# Fitting a nanobody to the signal recognition particle 9 kDa protein

The starting design is a nanobody that sits across a helix and neighboring strand of its target, the eukaryotic signal recognition particle 9 kDa protein.

Target: MYIEDWDEFYDKSEQLYRTDPKRTRFSFKFRHVEGKVVLKVTNDTVNLKFQTDKENDFKRIDQINSLFFRLTTEQ

Starting nanobody: EVQLVESGGGLVQTGDSLRLSCAASGSYSSLDIMAWFRQAPGKQRELVARVSALGETYYADFAKVRFTISRDTAKQTVYLQMSSLRPEDTAVYYCAVFFLLEHYWGQGTQVTVSS

Structure prediction before any mutation:
Amino acid sequence: MYIEDWDEFYDKSEQLYRTDPKRTRFSFKFRHVEGKVVLKVTNDTVNLKFQTDKENDFKRIDQINSLFFRLTTEQ
Amino acid sequence: EVQLVESGGGLVQTGDSLRLSCAASGSYSSLDIMAWFRQAPGKQRELVARVSALGETYYADFAKVRFTISRDTAKQTVYLQMSSLRPEDTAVYYCAVFFLLEHYWGQGTQVTVSS
């Protein structure tokens, strides 16, 4: 499922991990022709996707990396 | 795969300063979060500080005043400058690298603070 709103993608990615932490994984894919990056969070049943352009991928990757840092280090 | 090697630990006295270093090697992303954790005997491992790829830092409350985290991207190295050390800072200090759901940990370096 492609989500067009970054805040929605961020929030749903957090929710997916909190619901299914053992199966949740992250990946990204470059679309070289378009200069885009696709971010994917999935547990094999739910598939969350967000497309960003290459200029903004650094900030968004840092934001989502900080999210998963917090989620994986909370007790 | 990333390998992390901590150094700079040792036995020091109350009030001393100490600088820990952690060198990363192997396949290493410049987009990661680098962090220091510590674990005292009988305690759970706890975050000391972290620094993002963009240079944003976060400190645990006990570390905010006395400890400083920094990174040298060219050397793939993260540092923890510790000052005004106290016996309660005695622990094994672990370097860690986080990229999304991938976590890498060092072997740890012992810091012992005597009264």

Numbering runs sequentially along each chain, without an antibody scheme. The nanobody's Ile33, Ala35, Phe37, Leu47, Arg50 and Phe98 surround target Phe69. Its first two binding loops, CDR1 and CDR2, reach target Phe58, while CDR3 extends to the strand around target Phe26.

All structures and binding changes here are a computer model's predictions, not laboratory observations. Each round mutates the template, the best nanobody so far.

## 1. What do leucine 31 to phenylalanine, isoleucine 33 to asparagine and phenylalanine 98 to histidine do?

Prediction: Together they are deleterious. In the template, Leu31 rests on target Phe58 and Ile61, while Ile33 and Phe98 meet target Phe69. The variant cannot be placed reliably, so its contacts offer no explanation.

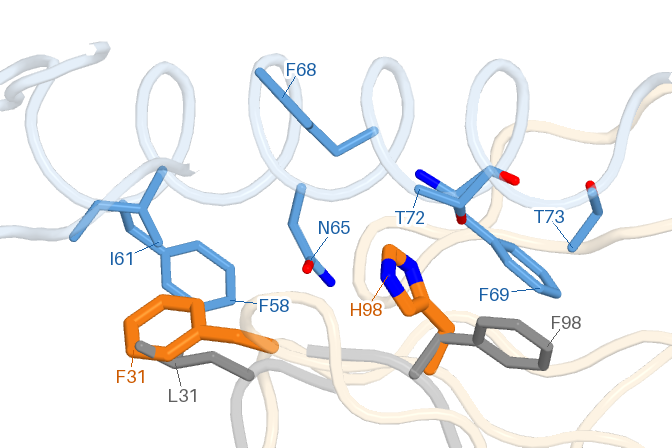
Leucine 31 to phenylalanine and phenylalanine 98 to histidine, with old side chains gray, new ones orange, and target residues including Phe58 and Phe69 blue. Only one of the repeated predictions is pictured each time, with dashes for its possible hydrogen bonds; the text goes by what most predictions agree on, which may be fewer bonds.

## 2. What about serine 52 to tyrosine with phenylalanine 99 to glutamine?

Prediction: Computed affinity is much lower. The template's Ser52 grazes target Asp62, and its Phe99 lies against target Phe28. Crowding or lost aromatic packing could be responsible, but there is no dependable pose to check.

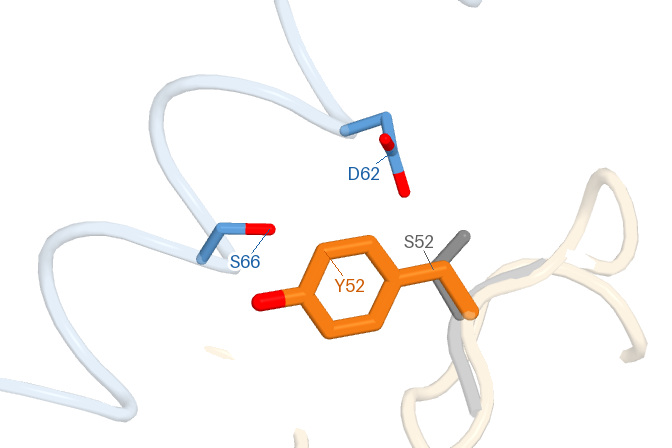
Serine 52 to tyrosine, overlaid on the template's pose near target Asp62 and Ser66.

## 3. How does leucine 101 to aspartate fare?

Prediction: This mutation is deleterious. The binder's Leu101 nestles among target Tyr17, Thr24, Arg25 and Phe68. The variant's placement is uncertain, but burying a charge beside those aromatic rings would probably be costly.

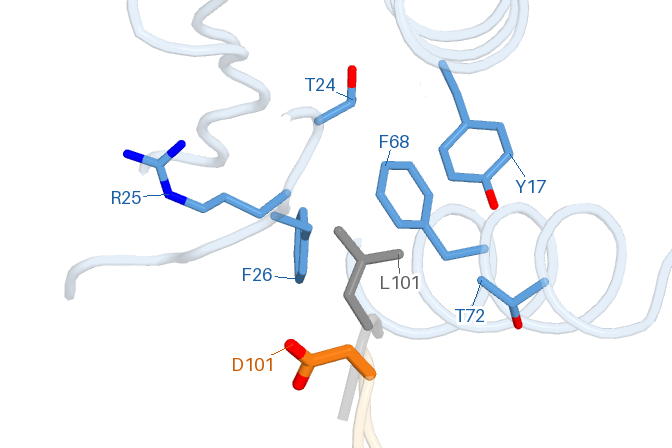
Leucine 101 to aspartate beside target Tyr17, Arg25 and Phe68.

## 4. What follows from leucine 31 to phenylalanine, phenylalanine 98 to histidine and histidine 103 to asparagine?

Prediction: Modelled affinity is higher, and all three mutations enter the template. The binder's Phe31 keeps leucine's contacts and adds target Phe28 and Phe30. Its His98 gives up target Thr73, lies against Asn65, Phe68 and Phe69, and hydrogen-bonds to the backbone of Asn65 and Phe69. Its Asn103 retains the hydrogen bond to target Thr72.

Broader aromatic packing and a better fit to the helix may outweigh binder Leu100 losing target Asn65, though no single mutation can take the credit.

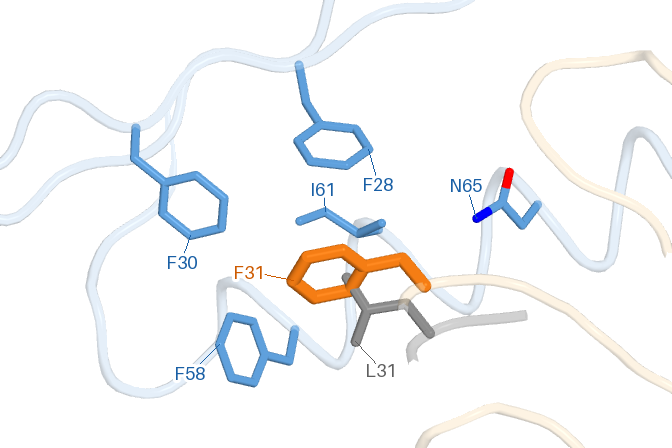
Leucine 31 to phenylalanine among target Phe28, Phe30, Phe58 and Ile61.

## 5. What happens with isoleucine 33 to tyrosine, alanine 35 to methionine and histidine 98 to serine?

Prediction: The combination is strongly deleterious. All three original residues touch target Phe69. Enlarging two and shrinking the third may spoil the fit around that ring, although no reliable pose emerges.

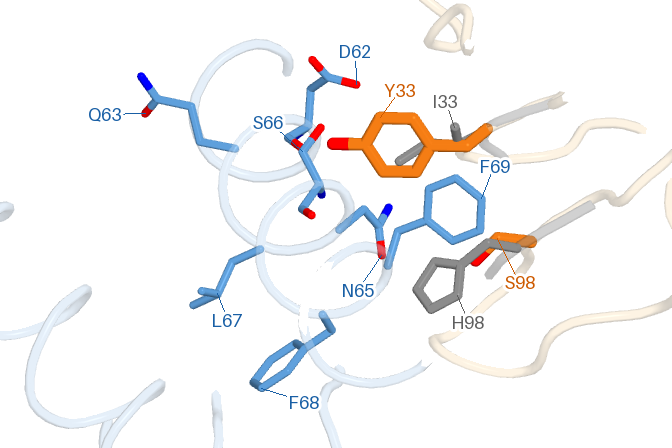
Histidine 98 to serine and isoleucine 33 to tyrosine, overlaid on the template's pose near target Asn65, Ser66 and Phe69.

## 6. How do aspartate 32 to tyrosine and serine 52 to threonine fare?

Prediction: The pair is beneficial and is carried forward. Binder position 32 has no lasting target contact before or after. Its Thr52 keeps the hydrogen bond to target Asp62 that serine makes in the current template.

The gains lie nearby: binder Tyr28 meets target Phe28, and binder Ala53 touches target Phe58 and forms a backbone hydrogen bond to Asp62. Binder Phe31 loses target Phe30. The mutations may act indirectly, by adjusting the loops.

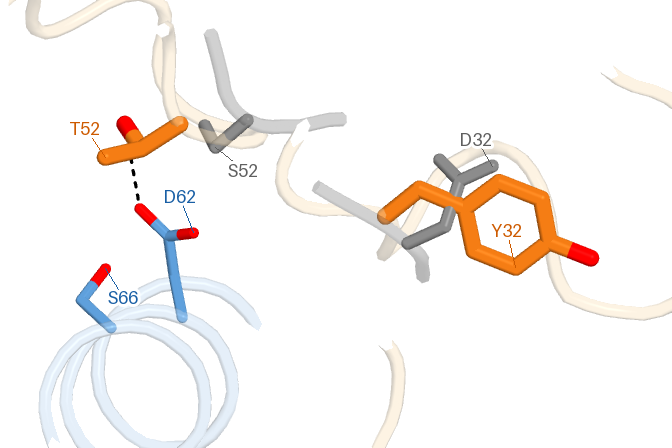
Serine 52 to threonine and aspartate 32 to tyrosine, with target Asp62 and Ser66.

## 7. What does histidine 98 to arginine do?

Prediction: Expected affinity is far lower. Arginine still touches target Phe68 and Phe69, but trades histidine's hydrogen bonds to the helix backbone for one to Thr72. Binder Leu101 loses target Tyr17 and Thr24, suggesting that the longer side chain displaces CDR3.

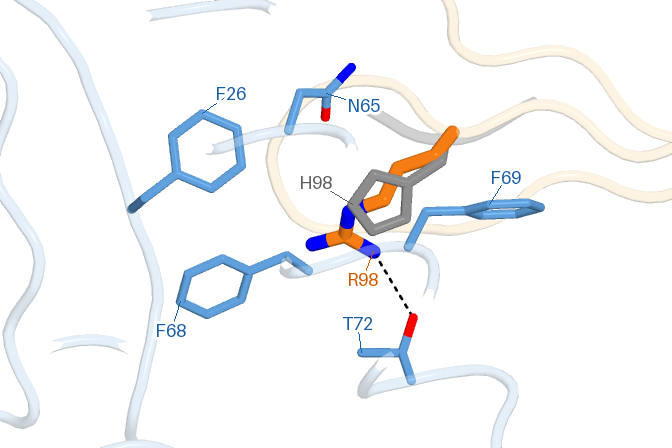
Histidine 98 to arginine beside target Phe68, Phe69 and Thr72.

## 8. What about arginine 50 to lysine?

Prediction: The swap is neutral, and the template keeps arginine. Both side chains rest on target Phe69. Lysine sheds both the packing against target Arg70 and the close approach of like charges, effects that may cancel.

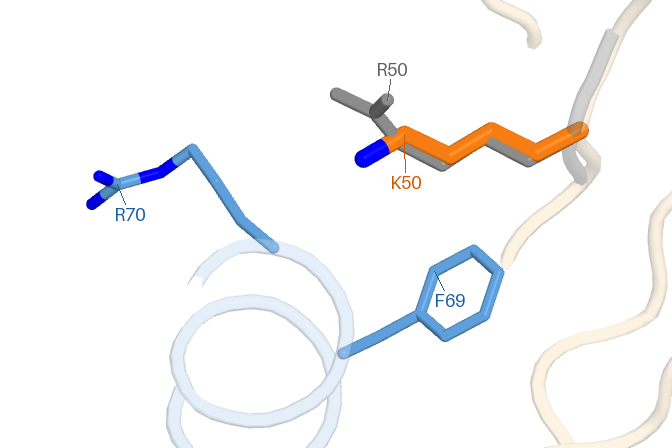
Arginine 50 to lysine near target Phe69 and Arg70.

## 9. What comes of leucine 54 to tryptophan with asparagine 103 to proline?

Prediction: These mutations are strongly deleterious. The template's Leu54 contacts target Phe58, Lys59 and Asp62, and its Asn103 hydrogen-bonds to target Thr72. Tryptophan adds bulk and proline lacks a polar side chain, but without a trustworthy pose the cause stays open.

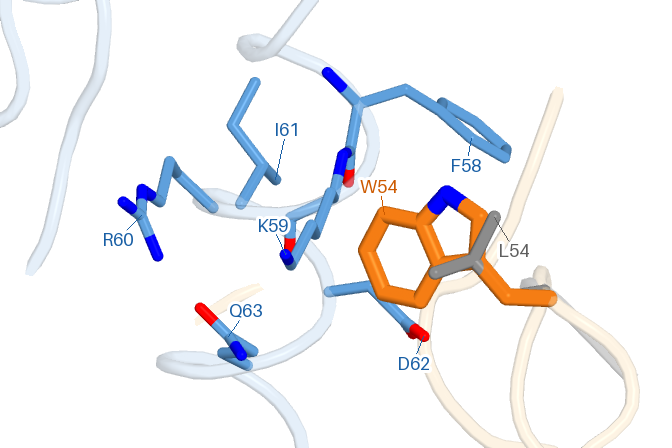
Leucine 54 to tryptophan, overlaid on the template's pose near target Phe58, Lys59 and Asp62.

## 10. How do alanine 35 to glutamine and histidine 98 to methionine fare?

Prediction: The pair gives much lower computed affinity. Both binder positions lose target Phe69: Gln35 finds no steady partner, and Met98 touches only target Thr72. Binder Phe37 also leaves target Phe69 and Thr73, so the cluster around that ring appears to loosen.

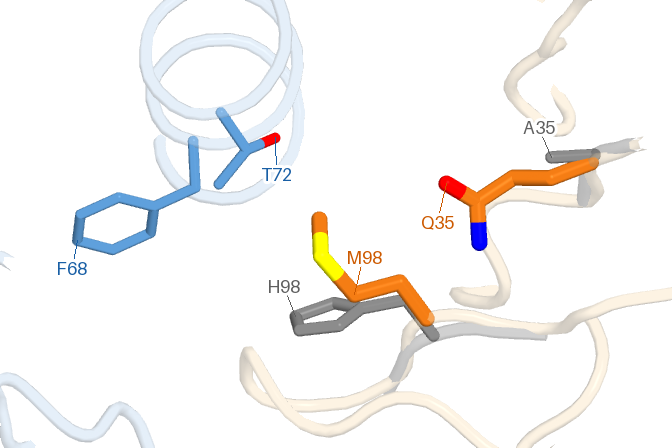
Histidine 98 to methionine and alanine 35 to glutamine near target Phe68 and Thr72, with the old binder overlaid on the new pose.

## 11. What does isoleucine 33 to asparagine do?

Prediction: It is strongly beneficial and joins the template. Asparagine preserves isoleucine's packing against target Asn65, Ser66 and Phe69 and adds a hydrogen bond to Asp62. An amide plausibly suits this polar stretch of helix. Binder Ala96 and Asn103 also gain target Phe69, while binder His98 loses its hydrogen bonds to the target backbone.

The template now contains every mutation from the deleterious first round, which suggests that their effect depends on the surrounding sequence.

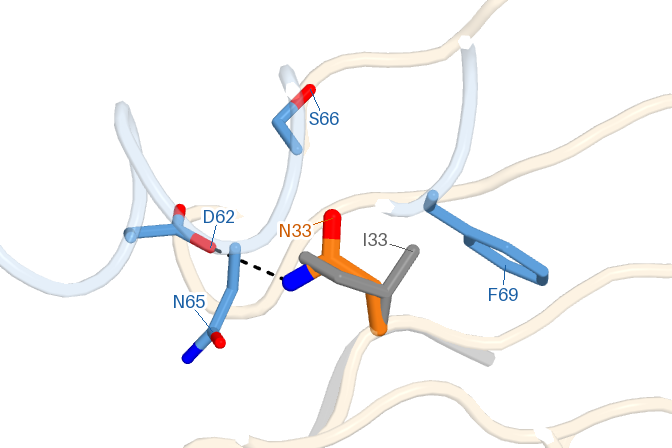
Isoleucine 33 to asparagine among target Asp62, Asn65, Ser66 and Phe69.

## 12. What about threonine 52 to alanine with leucine 101 to isoleucine?

Prediction: Modelled affinity is lower. The binder's Ala52 loses threonine's hydrogen bond to target Asp62. Its Ile101 keeps target Arg25 but loses Tyr17, Thr24, Phe26 and Phe68, perhaps because isoleucine branches closer to the backbone. Either loss could matter.

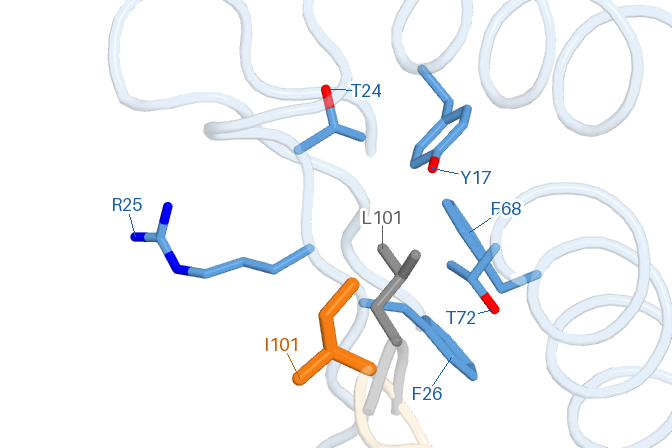
Leucine 101 to isoleucine near target Tyr17, Arg25, Phe26 and Phe68.

## 13. What follows from phenylalanine 31 to leucine, histidine 98 to phenylalanine and asparagine 103 to histidine?

Prediction: Restoring these starting residues is strongly deleterious. Binder position 31 loses target Ile61, position 98 exchanges target Asn65 and Phe68 for Thr73, and position 103 keeps target Thr72 but loses Phe69. Binder Asn33 also parts from target Asp62, Asn65 and Ser66, so its fit may depend on these positions.

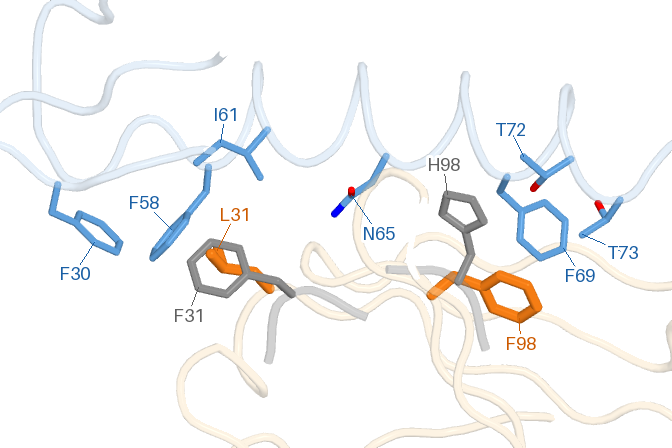
Phenylalanine 31 to leucine and histidine 98 to phenylalanine, with target Phe58, Asn65 and Phe69.

## 14. What happens with alanine 53 to glycine, histidine 98 to phenylalanine and asparagine 103 to histidine?

Prediction: Again, expected affinity is far lower. Glycine keeps the backbone hydrogen bond to target Asp62 but loses alanine's packing against Phe58 and Asp62. Binder Phe98 and His103 sit as in round 13, and Asn33 loses the same contacts. That implicates the shared CDR3 pair without separating its members.

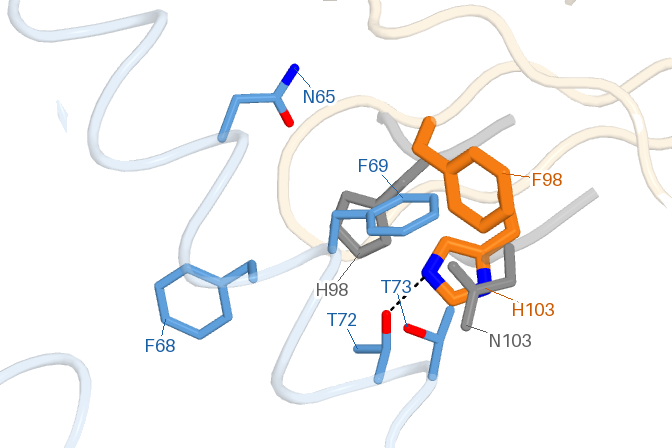
Histidine 98 to phenylalanine and asparagine 103 to histidine near target Phe69, Thr72 and Thr73.

## 15. What comes of leucine 54 to tyrosine, tyrosine 58 to threonine and leucine 101 to isoleucine?

Prediction: The set is deleterious. Binder Tyr54 preserves leucine's contacts, and Thr58 loses only a glancing touch on target Ser66. Binder Ile101 again holds just target Arg25, making it the likeliest cause, although it is not tested alone.

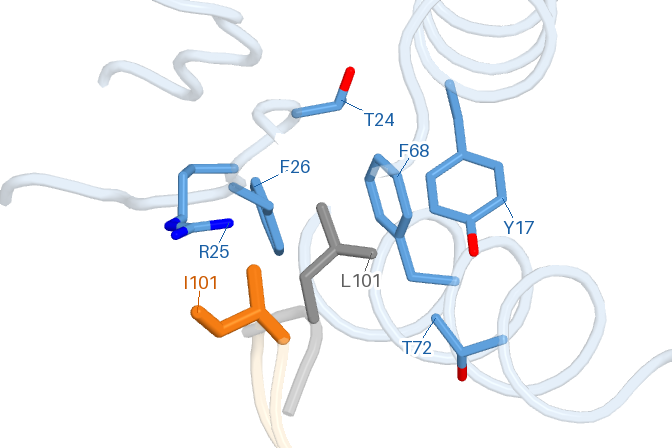
Leucine 101 to isoleucine beside target Tyr17, Thr24, Arg25 and Phe68.

## 16. How does phenylalanine 31 to tyrosine fare?

Prediction: Computed affinity is about the same, so phenylalanine stays. Tyrosine keeps target Phe58 and Ile61 and adds Phe28, while binder Ala53 loses its packing against target Asp62. Either ring seems to suit this hydrophobic patch.

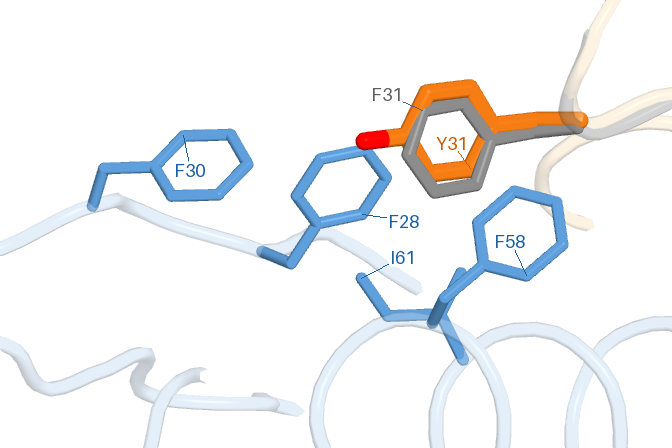
Phenylalanine 31 to tyrosine among target Phe28, Phe58 and Ile61.

## 17. What does histidine 98 to tyrosine do?

Prediction: The mutation is strongly deleterious. Tyrosine touches target Asn65, Phe68 and Phe69 just as histidine does. However, binder Ala96 loses target Phe69, and binder Leu101 loses target Tyr17 and Thr24. As with arginine, a larger side chain seems to disturb its neighbors.

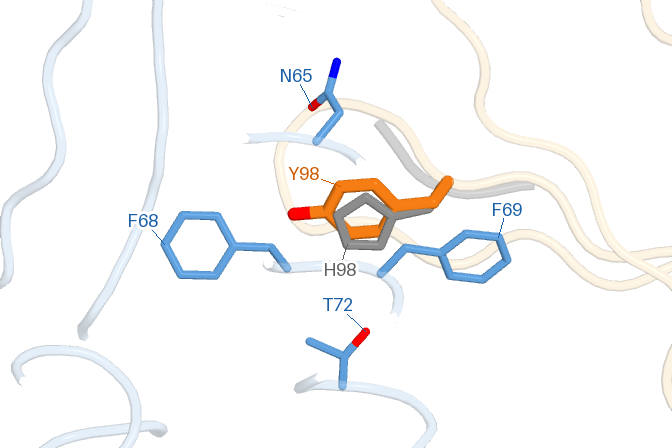
Histidine 98 to tyrosine against target Asn65, Phe68 and Phe69.

## What this target wants from a binder

The best design comes from round 11, with a confidently modelled interface and far higher predicted affinity than the start. It carries Phe31, Tyr32, Asn33, Thr52, His98 and Asn103.

Final nanobody: EVQLVESGGGLVQTGDSLRLSCAASGSYSSFYNMAWFRQAPGKQRELVARVTALGETYYADFAKVRFTISRDTAKQTVYLQMSSLRPEDTAVYYCAVHFLLENYWGQGTQVTVSS

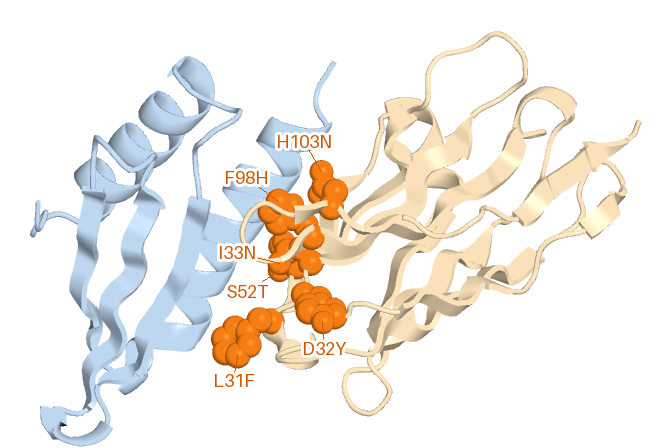
The final complex, with the target pale blue, the binder pale orange and side chains that differ from the start as orange spheres.

The predictions favor a close fit around target Phe69, supplied by binder residues including small Ala35, aromatic Phe37 and His98, with arginine or lysine at position 50. They also favor compact polar groups along the helix: binder Asn33 and Thr52 for target Asp62, and binder Asn103 for target Thr72. Hydrophobic contacts complete the interface, with phenylalanine or tyrosine at binder position 31, Ala53 and Leu54 covering target Phe58, and binder Leu101 reaching target Tyr17, Phe26 and Phe68.

The predictions argue against aspartate, and probably isoleucine, at binder position 101. Above all, they disfavor replacing the binder's His98: every variant that does so fares much worse, even when the new side chain touches the same target residues.